Biochemist: How does a nanobody grip a surface where greasy side chains sit among acids and bases? Burying the former pays, but stripping water from a charge is costly unless it finds a partner. That is the problem on this HIT domain-containing protein from Nymphalinae.

The target, possibly one domain of the protein: MSEGRLGKKLSNIFVHKPAFIYEDDKCMVFEEEFNPQAPIHFLVVPKRMKLNLLAASGDDKILLGHLIQVARRIAEDKGLEKDGFHVMVDEDFKTSRLKCLHVFGRALQHMIWPVGPGSRL

The starting nanobody: DVQLVESGGGLVQPGGSLRLSCAASESISSTKYMAWYRQGPGEQRELVAVIANDGSTAYADSVKGRFTISRDNAKNMVYLLMSNLRPEDTAVYYCNRLLREPWGQGTQVTVSS

Predicted structure:
């Protein structure tokens, strides 16, 4: 039984520099920095770069399951359990190697409505 | 694509130190994450260290306390200071913009008694 969500609730004991959203021995989780596609957009990145989606070994399948589990837990921490979220597999189509999982929250709920003359968004 | 060129590798005795450098062909000041990876003989490439543009860092457990990643955005450089090197640190080391192709040729670090 885990002691908490991801063991990252250290918010009020000591002022810390910002760090990654999440890290364990198999993966790291980052905010999308270049081209966010949704109001919540984060990446689950395997520490092992050669997971081949078409020829996955048993260990590769276990790693992929772990990445999906981490994505789900972080989506819950971001409040997405009722709103829903999408997990997208980002792969190199030439090699079928997994780059990361993208997780999008509130994508369908953030259709921007233009309002009045001079408004932007 | 940004070209990343690694250098500074070499042969070193256990307990020794090395400083790796990574030169970027374009500005990295807006790149949130820069990383070092390594690949040992017959092994898969693994993440070693990451630095964000706000200076935050994270390390693989196997190198925590011995390695220090840094970046100099003005010079478009990323560094990895490696201390107290062990034979298991022997690998080709790669700098990368995290999840970005292509990979460079890397720089070989060999820790040999």
């Amino acid at each position: 039984m885990s002691e908490g969500r991801l063991g990252k609730k250290l918010s009020n004991i000591f002022v810390h520099k910002p760090a990654f959203i999440y890290e364990d021995d198999k993966c790291m989780v980052f905010e999308e920095e270049f081209n966010p596609q949704a109001p919540i957009h984060f990446l689950v990145v395997p520490k092992r770069m050669k997971l081949n989606l078409l020829a996955a070994s048993g260990d590769d399948k276990i790693l992929l399951g772990h990445l999906i589990q981490v994505a789900r837990r972080i989506a819950e921490d971001k409040g997405l359990e009722k709103d829903g979220f999408h997990v997208m597999v980002d792969e190199d189509f030439k090699t079928s190697r997994l780059k990361c999982l993208h997780v999008f929250g509130r994508a369908l709920q953030h259709m921007i409505w233009p309002v009045g003359p001079g408004s932007r968004l | 694509d940004v070209q990343l060129v690694e250098s500074g590798g070499g042969l070193v005795q256990p307990g020794g130190s090395l400083r790796l450098s990574c030169a970027a062909s374009e500005s990295i000041s807006s790149t949130k994450y820069m990383a070092w990876y390594r690949q040992g003989p017959g092994e898969q490439r693994e993440l070693v260290a990451v630095i964000a543009n706000d200076g935050s860092t994270a390390y693989a457990d196997s190198v925590k306390g011995r390695f220090t990643i840094s970046r100099d955005n003005a010079k478009n450089m990323v560094y990895l200071l490696m201390s107290n090197l062990r034979p298991e640190d022997t690998a080709v080391y790669y700098c990368n913009r995290l999840l970005r192709e292509p990979w460079g040729q890397g720089t070989q670090v060999t820790v040999s008694s």

Structural biologist: All structures and binding effects here are computed, and none of these binders has been made or assayed. Numbering runs sequentially along each chain, without an antibody scheme. Each design is compared with the parent, the best so far, and only an improvement replaces it.

Biochemist: What does p.Ala58Trp/p.Arg97Val do?

Structural biologist: Predicted affinity increases, and this becomes the parent. The starting nanobody has no reliable placement, but now Trp58 in CDR2 lies against target Phe20, Glu23, Met28 and Lys47. Val97 in CDR3 makes no consistent contact. The broad indole plausibly provides an anchor, though removing the arginine could also matter.

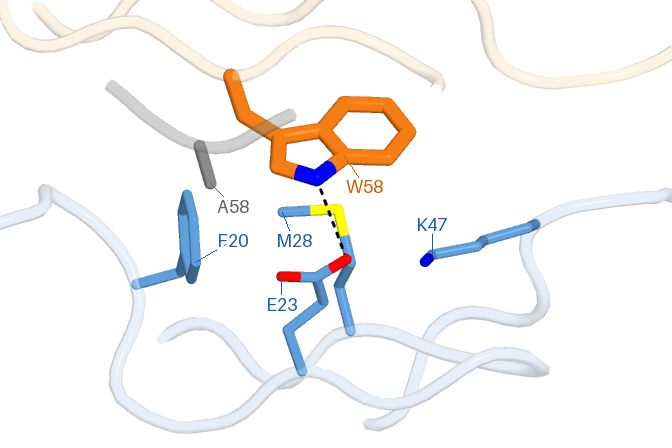
Position 58 in p.Ala58Trp, old side chain gray and new orange, with target Phe20, Glu23, Met28 and Lys47 in blue. Only one of the repeated predictions is pictured each time, with dashes for its possible hydrogen bonds; the discussion ignores those that don't recur across predictions.

Biochemist: And p.Asn53Thr, in CDR2?

Structural biologist: The predicted effect is negative. Asn53 has no regular target partner, yet threonine leaves the docking uncertain. The contacts don't explain why.

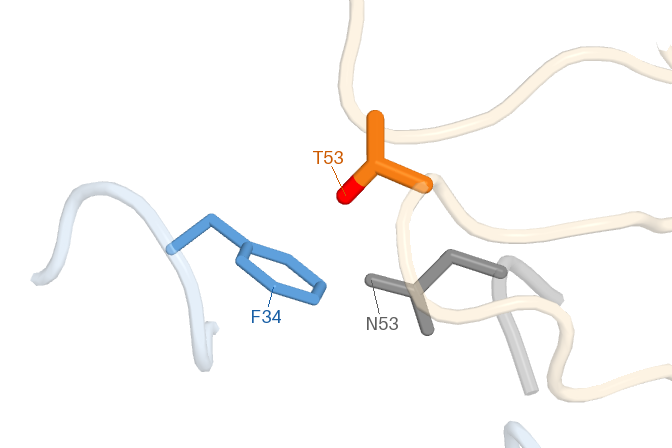
The p.Asn53Thr mutation, with target Phe34.

Biochemist: What about something larger there, p.Asn53Trp?

Structural biologist: It is predicted to bind more weakly, again without a dependable pose. Perhaps asparagine supports the loop's shape, so neither replacement suits it.

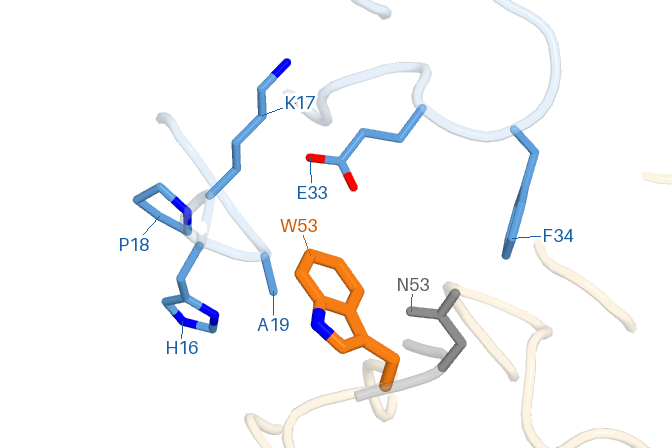
The p.Asn53Trp mutation, with target His16 through Ala19, Glu33 and Phe34.

Biochemist: How does p.Tyr33Arg/p.Trp58Tyr/p.Glu101Asp fare?

Structural biologist: It is predicted to destabilize the complex greatly. In the parent, Tyr33 in CDR1 hydrogen-bonds to the target's Ala19 backbone and rests on its Phe30, while Trp58 covers its patch. Glu101 in CDR3 pairs with target Lys99, near the like-charged Asp92. The variant cannot be placed reliably, and no single mutation can be blamed.

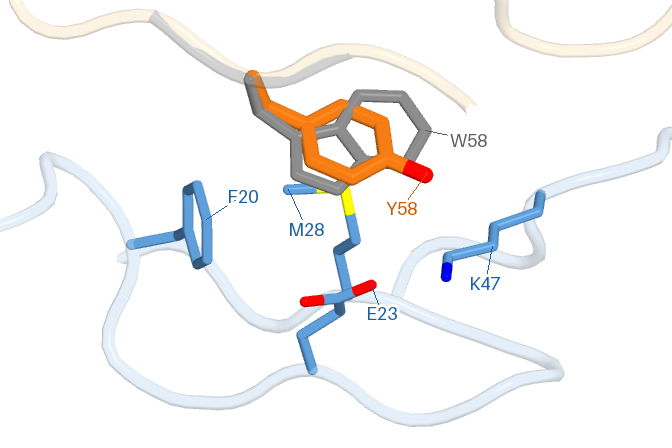
The p.Trp58Tyr mutation overlaid on the parent's pose, with target Phe20, Glu23, Met28 and Lys47.

Biochemist: And p.Asn53Ile/p.Thr57Phe?

Structural biologist: Predicted affinity decreases. Thr57 in CDR2 only grazes target Phe20, and the two hydrophobic replacements leave no trustworthy pose. Losing Asn53 may suffice, given its single mutations.

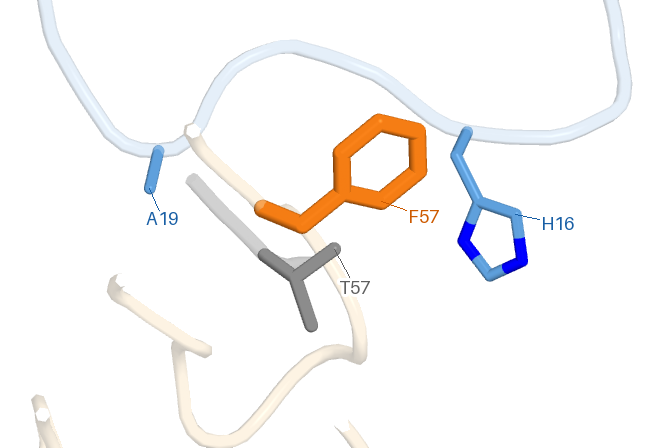
The p.Thr57Phe mutation, with target His16 and Ala19.

Biochemist: What happens with p.Leu99Val, in CDR3?

Structural biologist: It is predicted to bind more tightly and is carried forward. Leucine touches target Val45, Lys99 and Cys100; valine keeps the Val45 contact and the backbone hydrogen bond to target Lys99. No added contact explains the gain, though a compact side chain may fit more easily against these strands.

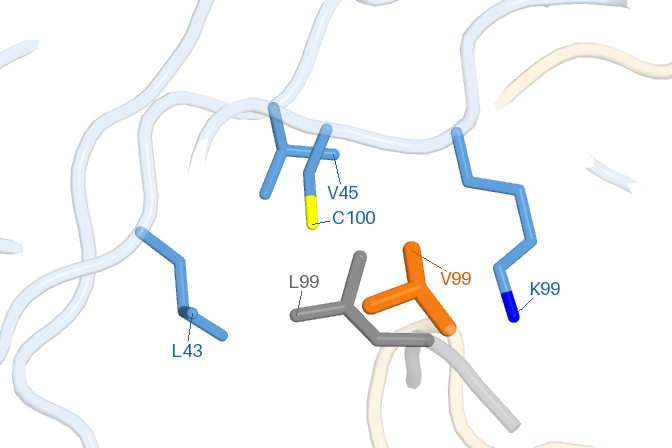
The p.Leu99Val mutation, with target Leu43, Val45, Lys99 and Cys100.

Biochemist: What about p.Tyr33Gln?

Structural biologist: That is inferior by the score. Glutamine still reaches target Phe30 but loses both the hydrogen bond and the packing with Ala19. A new hydrogen bond from binder Gln44 to target Arg97 apparently cannot compensate.

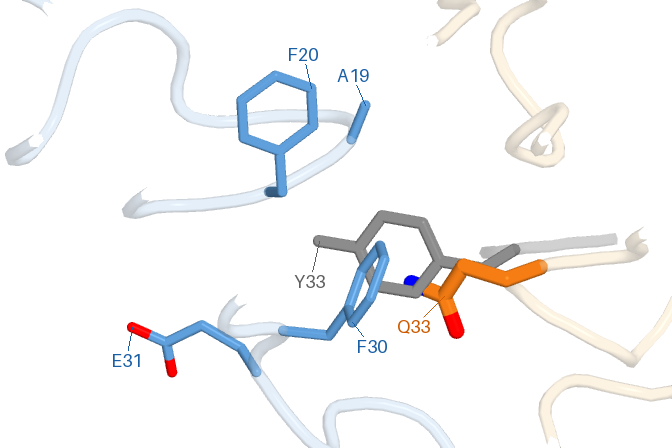
The p.Tyr33Gln mutation, with target Ala19, Phe20, Phe30 and Glu31.

Biochemist: And p.Val99Tyr?

Structural biologist: Predicted affinity decreases sharply. Tyrosine hydrogen-bonds to target Glu32 and meets Leu43, giving up Val45 and the backbone bond to Lys99. Binder Glu101 gains packing against that lysine, but binder Tyr33 and Ala52 lose theirs against target Ala19. The bulky ring seems to disturb the wider fit.

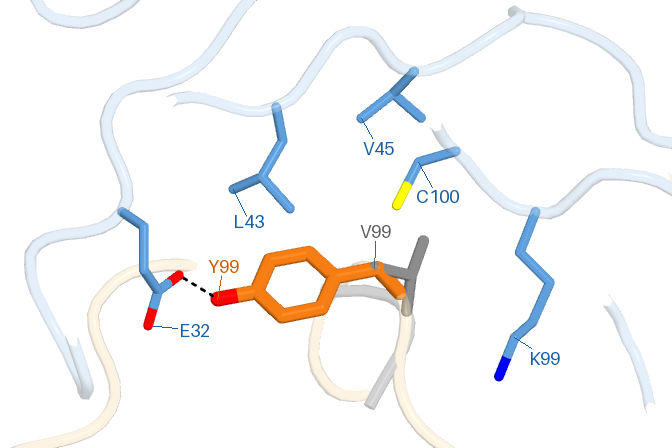
The p.Val99Tyr mutation, with target Glu32, Leu43, Val45 and Lys99.

Biochemist: What does p.Tyr33Leu give?

Structural biologist: A strongly negative predicted effect, with no credible docking. Leucine offers neither an aromatic ring for target Phe30 nor a hydroxyl for the Ala19 backbone, suggesting that hydrophobicity alone is insufficient here.

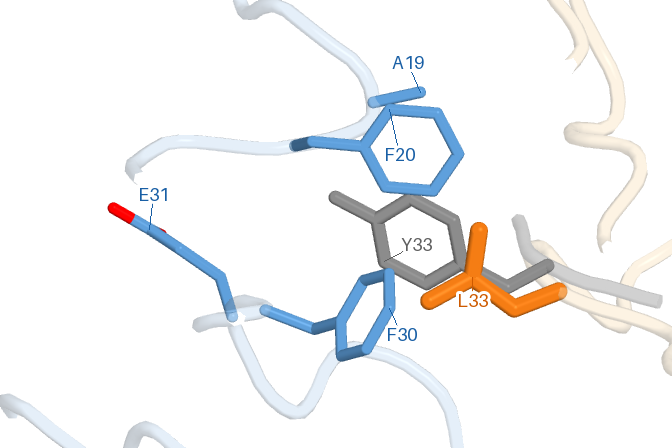
The p.Tyr33Leu mutation, with target Ala19, Phe20, Phe30 and Glu31.

Biochemist: How about p.Thr31Leu/p.Asp54Glu/p.Glu101Ile?

Structural biologist: It is predicted to stabilize the complex greatly, and all three mutations enter the parent. Thr31 in CDR1 has no lasting contact, whereas Leu31 joins Ile101 and Val97 around target Phe34. Position 54 just brushes target Lys17 either way. Replacing Glu101 sacrifices its salt bridge to target Lys99 but removes a like charge beside Asp92.

Elsewhere, binder Arg100 gains a salt bridge to target Asp90, binder Val99 settles against target Lys99, and binder Lys32 loses its bridge to target Glu33. Burying Phe34 and easing repulsion probably help, but the mutations share the credit.

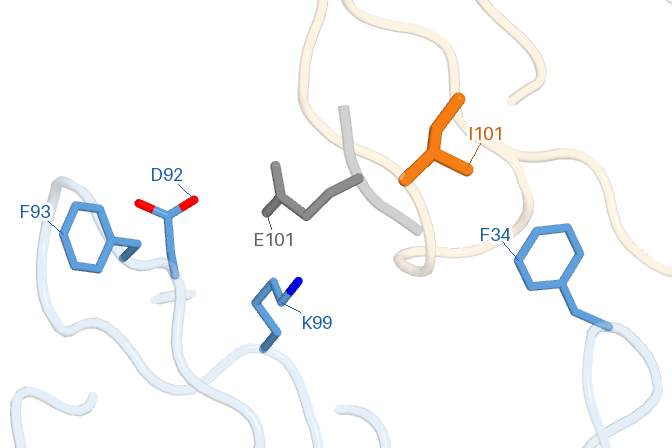
The p.Glu101Ile mutation, with target Phe34, Asp92, Phe93 and Lys99.

Biochemist: And p.Ser56Gly/p.Leu98Phe/p.Arg100Gly?

Structural biologist: This is predicted to bind more weakly. The pose shifts, and in CDR3, Phe98 keeps leucine's contact with target Phe30 while adding Leu43, Val45 and a backbone hydrogen bond to His102. However, Ser56's bond to the target's Lys17 backbone disappears, as do Arg100's salt bridges to target Glu32 and Asp90. Binder Lys32 replaces Leu31 on target Phe34, and Tyr33 gains target Glu31. The losses apparently outweigh the additions.

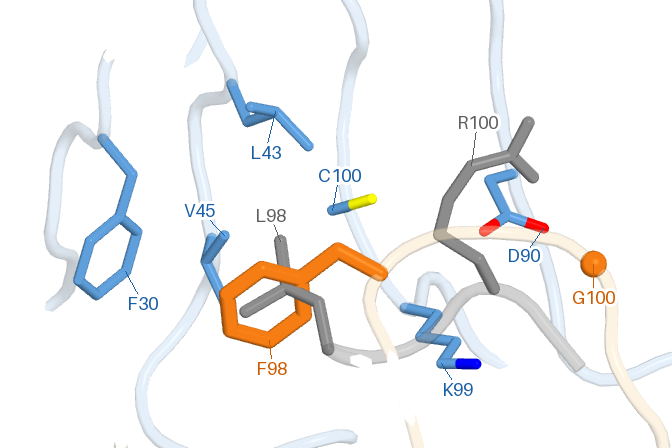
The p.Leu98Phe/p.Arg100Gly mutations, with the parent overlaid on the new pose, and target Phe30, Leu43, Val45 and Asp90.

Biochemist: What comes of p.Tyr33Leu/p.Val97Leu?

Structural biologist: It is far inferior by the score. Leu33 retains target Phe30 but loses Ala19. Leu97 leaves target Phe34 and merely skims Lys99, while binder Arg100 and Ile101 also come off Phe34. Leu33 is unfavorable by itself in an earlier parent, so Leu97's share is unclear.

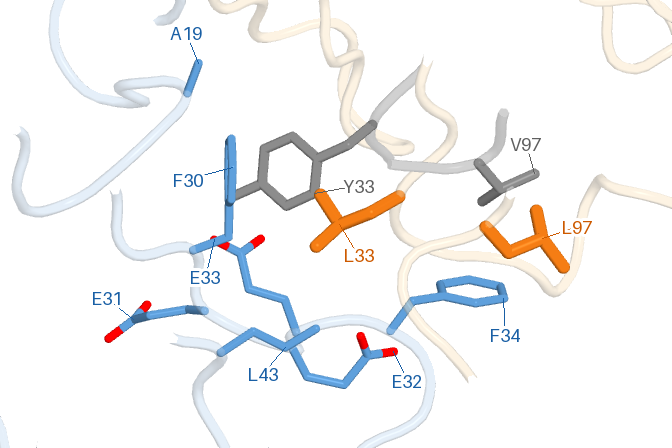
The p.Tyr33Leu/p.Val97Leu mutations, with target Ala19, Phe30 and Phe34.

Biochemist: And p.Tyr33Phe/p.Ser56Arg/p.Leu98Ser?

Structural biologist: Predicted affinity decreases steeply, and the placement becomes unreliable. The mutations remove hydroxyls at two positions that bond to the target backbone, at Ala19 and Lys17, plus the leucine against target Phe30. Any of these could matter.

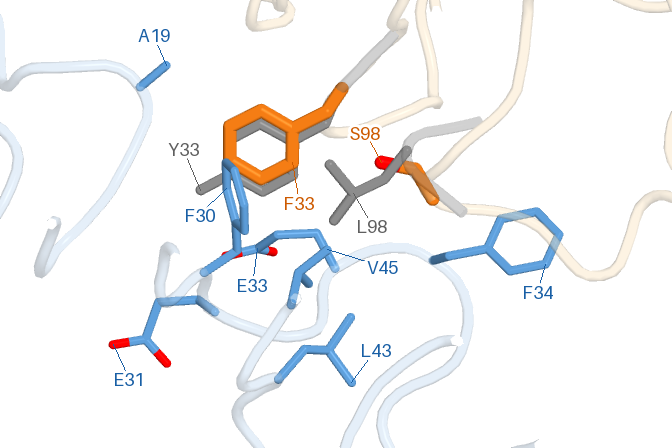
The p.Tyr33Phe/p.Leu98Ser mutations overlaid on the parent's pose, with target Ala19, Phe30 and Leu43.

Biochemist: What does p.Trp58Phe do?

Structural biologist: It is predicted to destabilize the complex. Phenylalanine covers the same target residues but lacks the indole NH, losing the hydrogen bond that Trp58 makes to target Glu23 in this parent. Binder Arg100 also loses its bridge to target Asp90. Tryptophan seems to supply more than an aromatic surface.

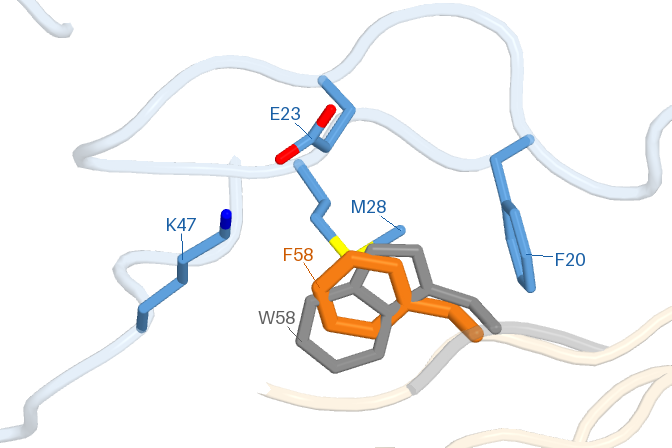
The p.Trp58Phe mutation, with target Phe20, Glu23, Met28 and Lys47.

Biochemist: What about p.Val99Leu/p.Ile101Glu?

Structural biologist: Restoring these starting residues has a strongly negative predicted effect. Leu99 keeps target Val45 and Cys100 but not Lys99, and Glu101 finds no stable partner. Target Phe34 loses binder positions 97 and 101, target Asp90 loses binder Arg100, and target Met49 loses binder Trp103. Binder Lys32 regains its salt bridge and Val50 reaches target Phe20, seemingly a poor exchange.

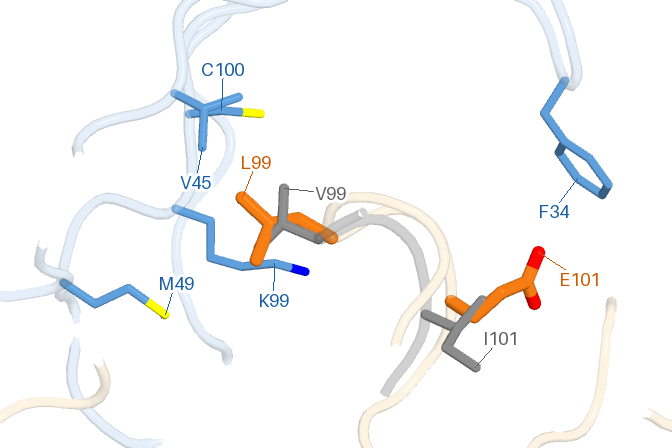
The p.Val99Leu/p.Ile101Glu mutations, with target Phe34, Val45, Met49, Lys99 and Cys100.

Biochemist: And p.Ala52Phe/p.Trp58Ile/p.Arg100Gln?

Structural biologist: It is predicted to bind much more weakly, with no convincing pose. Ala52 in CDR2 lightly touches target Ala19, so phenylalanine might crowd it. Isoleucine lacks Trp58's broad face, and glutamine cannot form Arg100's salt bridges. Their effects cannot be separated.

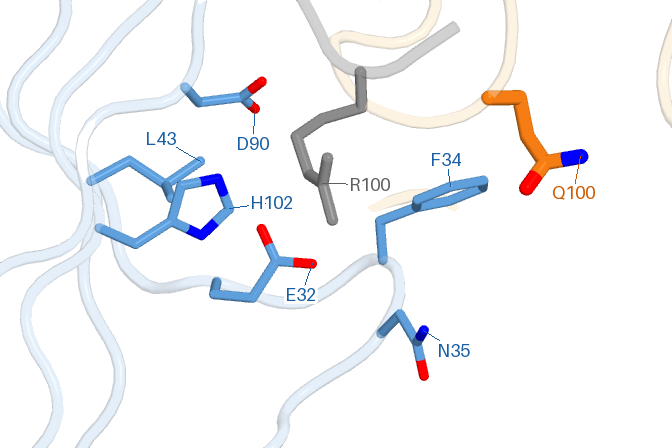
The p.Arg100Gln mutation overlaid on the parent's pose, with target Glu32, Phe34, Leu43 and Asp90.

Biochemist: How does p.Ser56Val/p.Trp58Lys/p.Arg100Val fare?

Structural biologist: By the score it is far inferior, and its docking is unresolved. Ser56's hydroxyl, Trp58's ring and Arg100's charge all go together, plausibly loosening both CDR2 and CDR3 from the target.

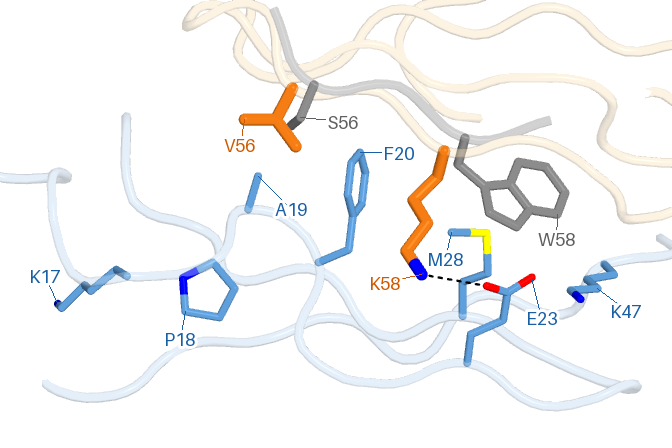
The p.Ser56Val/p.Trp58Lys mutations overlaid on the parent's pose, with target Lys17, Phe20, Glu23, Met28 and Lys47.

Biochemist: Which design is best overall?

Structural biologist: The one carrying p.Thr31Leu/p.Asp54Glu/p.Ala58Trp/p.Arg97Val/p.Leu99Val/p.Glu101Ile. It is predicted to bind far more tightly than the start, with a confidently modelled interface.

Its sequence: DVQLVESGGGLVQPGGSLRLSCAASESISSLKYMAWYRQGPGEQRELVAVIANEGSTWYADSVKGRFTISRDNAKNMVYLLMSNLRPEDTAVYYCNVLVRIPWGQGTQVTVSS

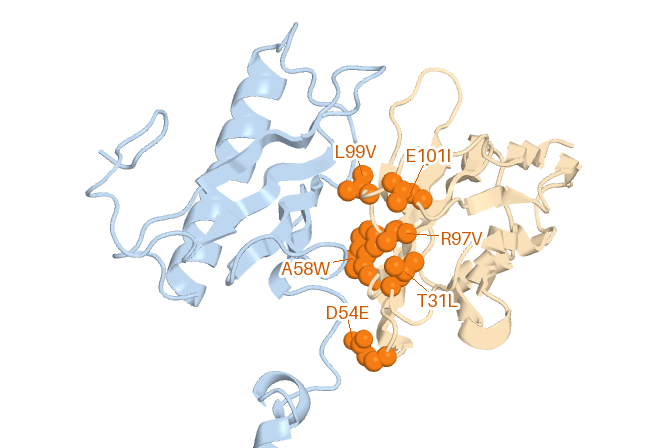
The final complex, target pale blue and binder pale orange, with side chains that differ from the start as orange spheres.

Biochemist: So what does this target want from a binder?

Structural biologist: The predictions favor aromatics that also donate hydrogen bonds: Tyr33 against target Phe30 and the Ala19 backbone, and Trp58 across target Phe20, Glu23, Met28 and Lys47. They favor compact valine at binder position 99, beside target Val45. Single mutations support all three choices.

Combined mutations suggest aliphatic Leu31, Val97 and Ile101 around target Phe34, Leu98 on target Phe30, positive Arg100 for target Glu32 and Asp90, and small, polar Ser56 by the target's Lys17 backbone. The modelled framework contributes too, although no mutation probes it: binder Arg45 and Leu47 pair backbones with target Met49 and Lys47, and binder Glu46 forms a salt bridge with target Arg48.

In the binder, the predictions disfavor replacing Tyr33 or Asn53, shrinking Trp58, placing tyrosine at 99 and, less certainly, having an acid at 101.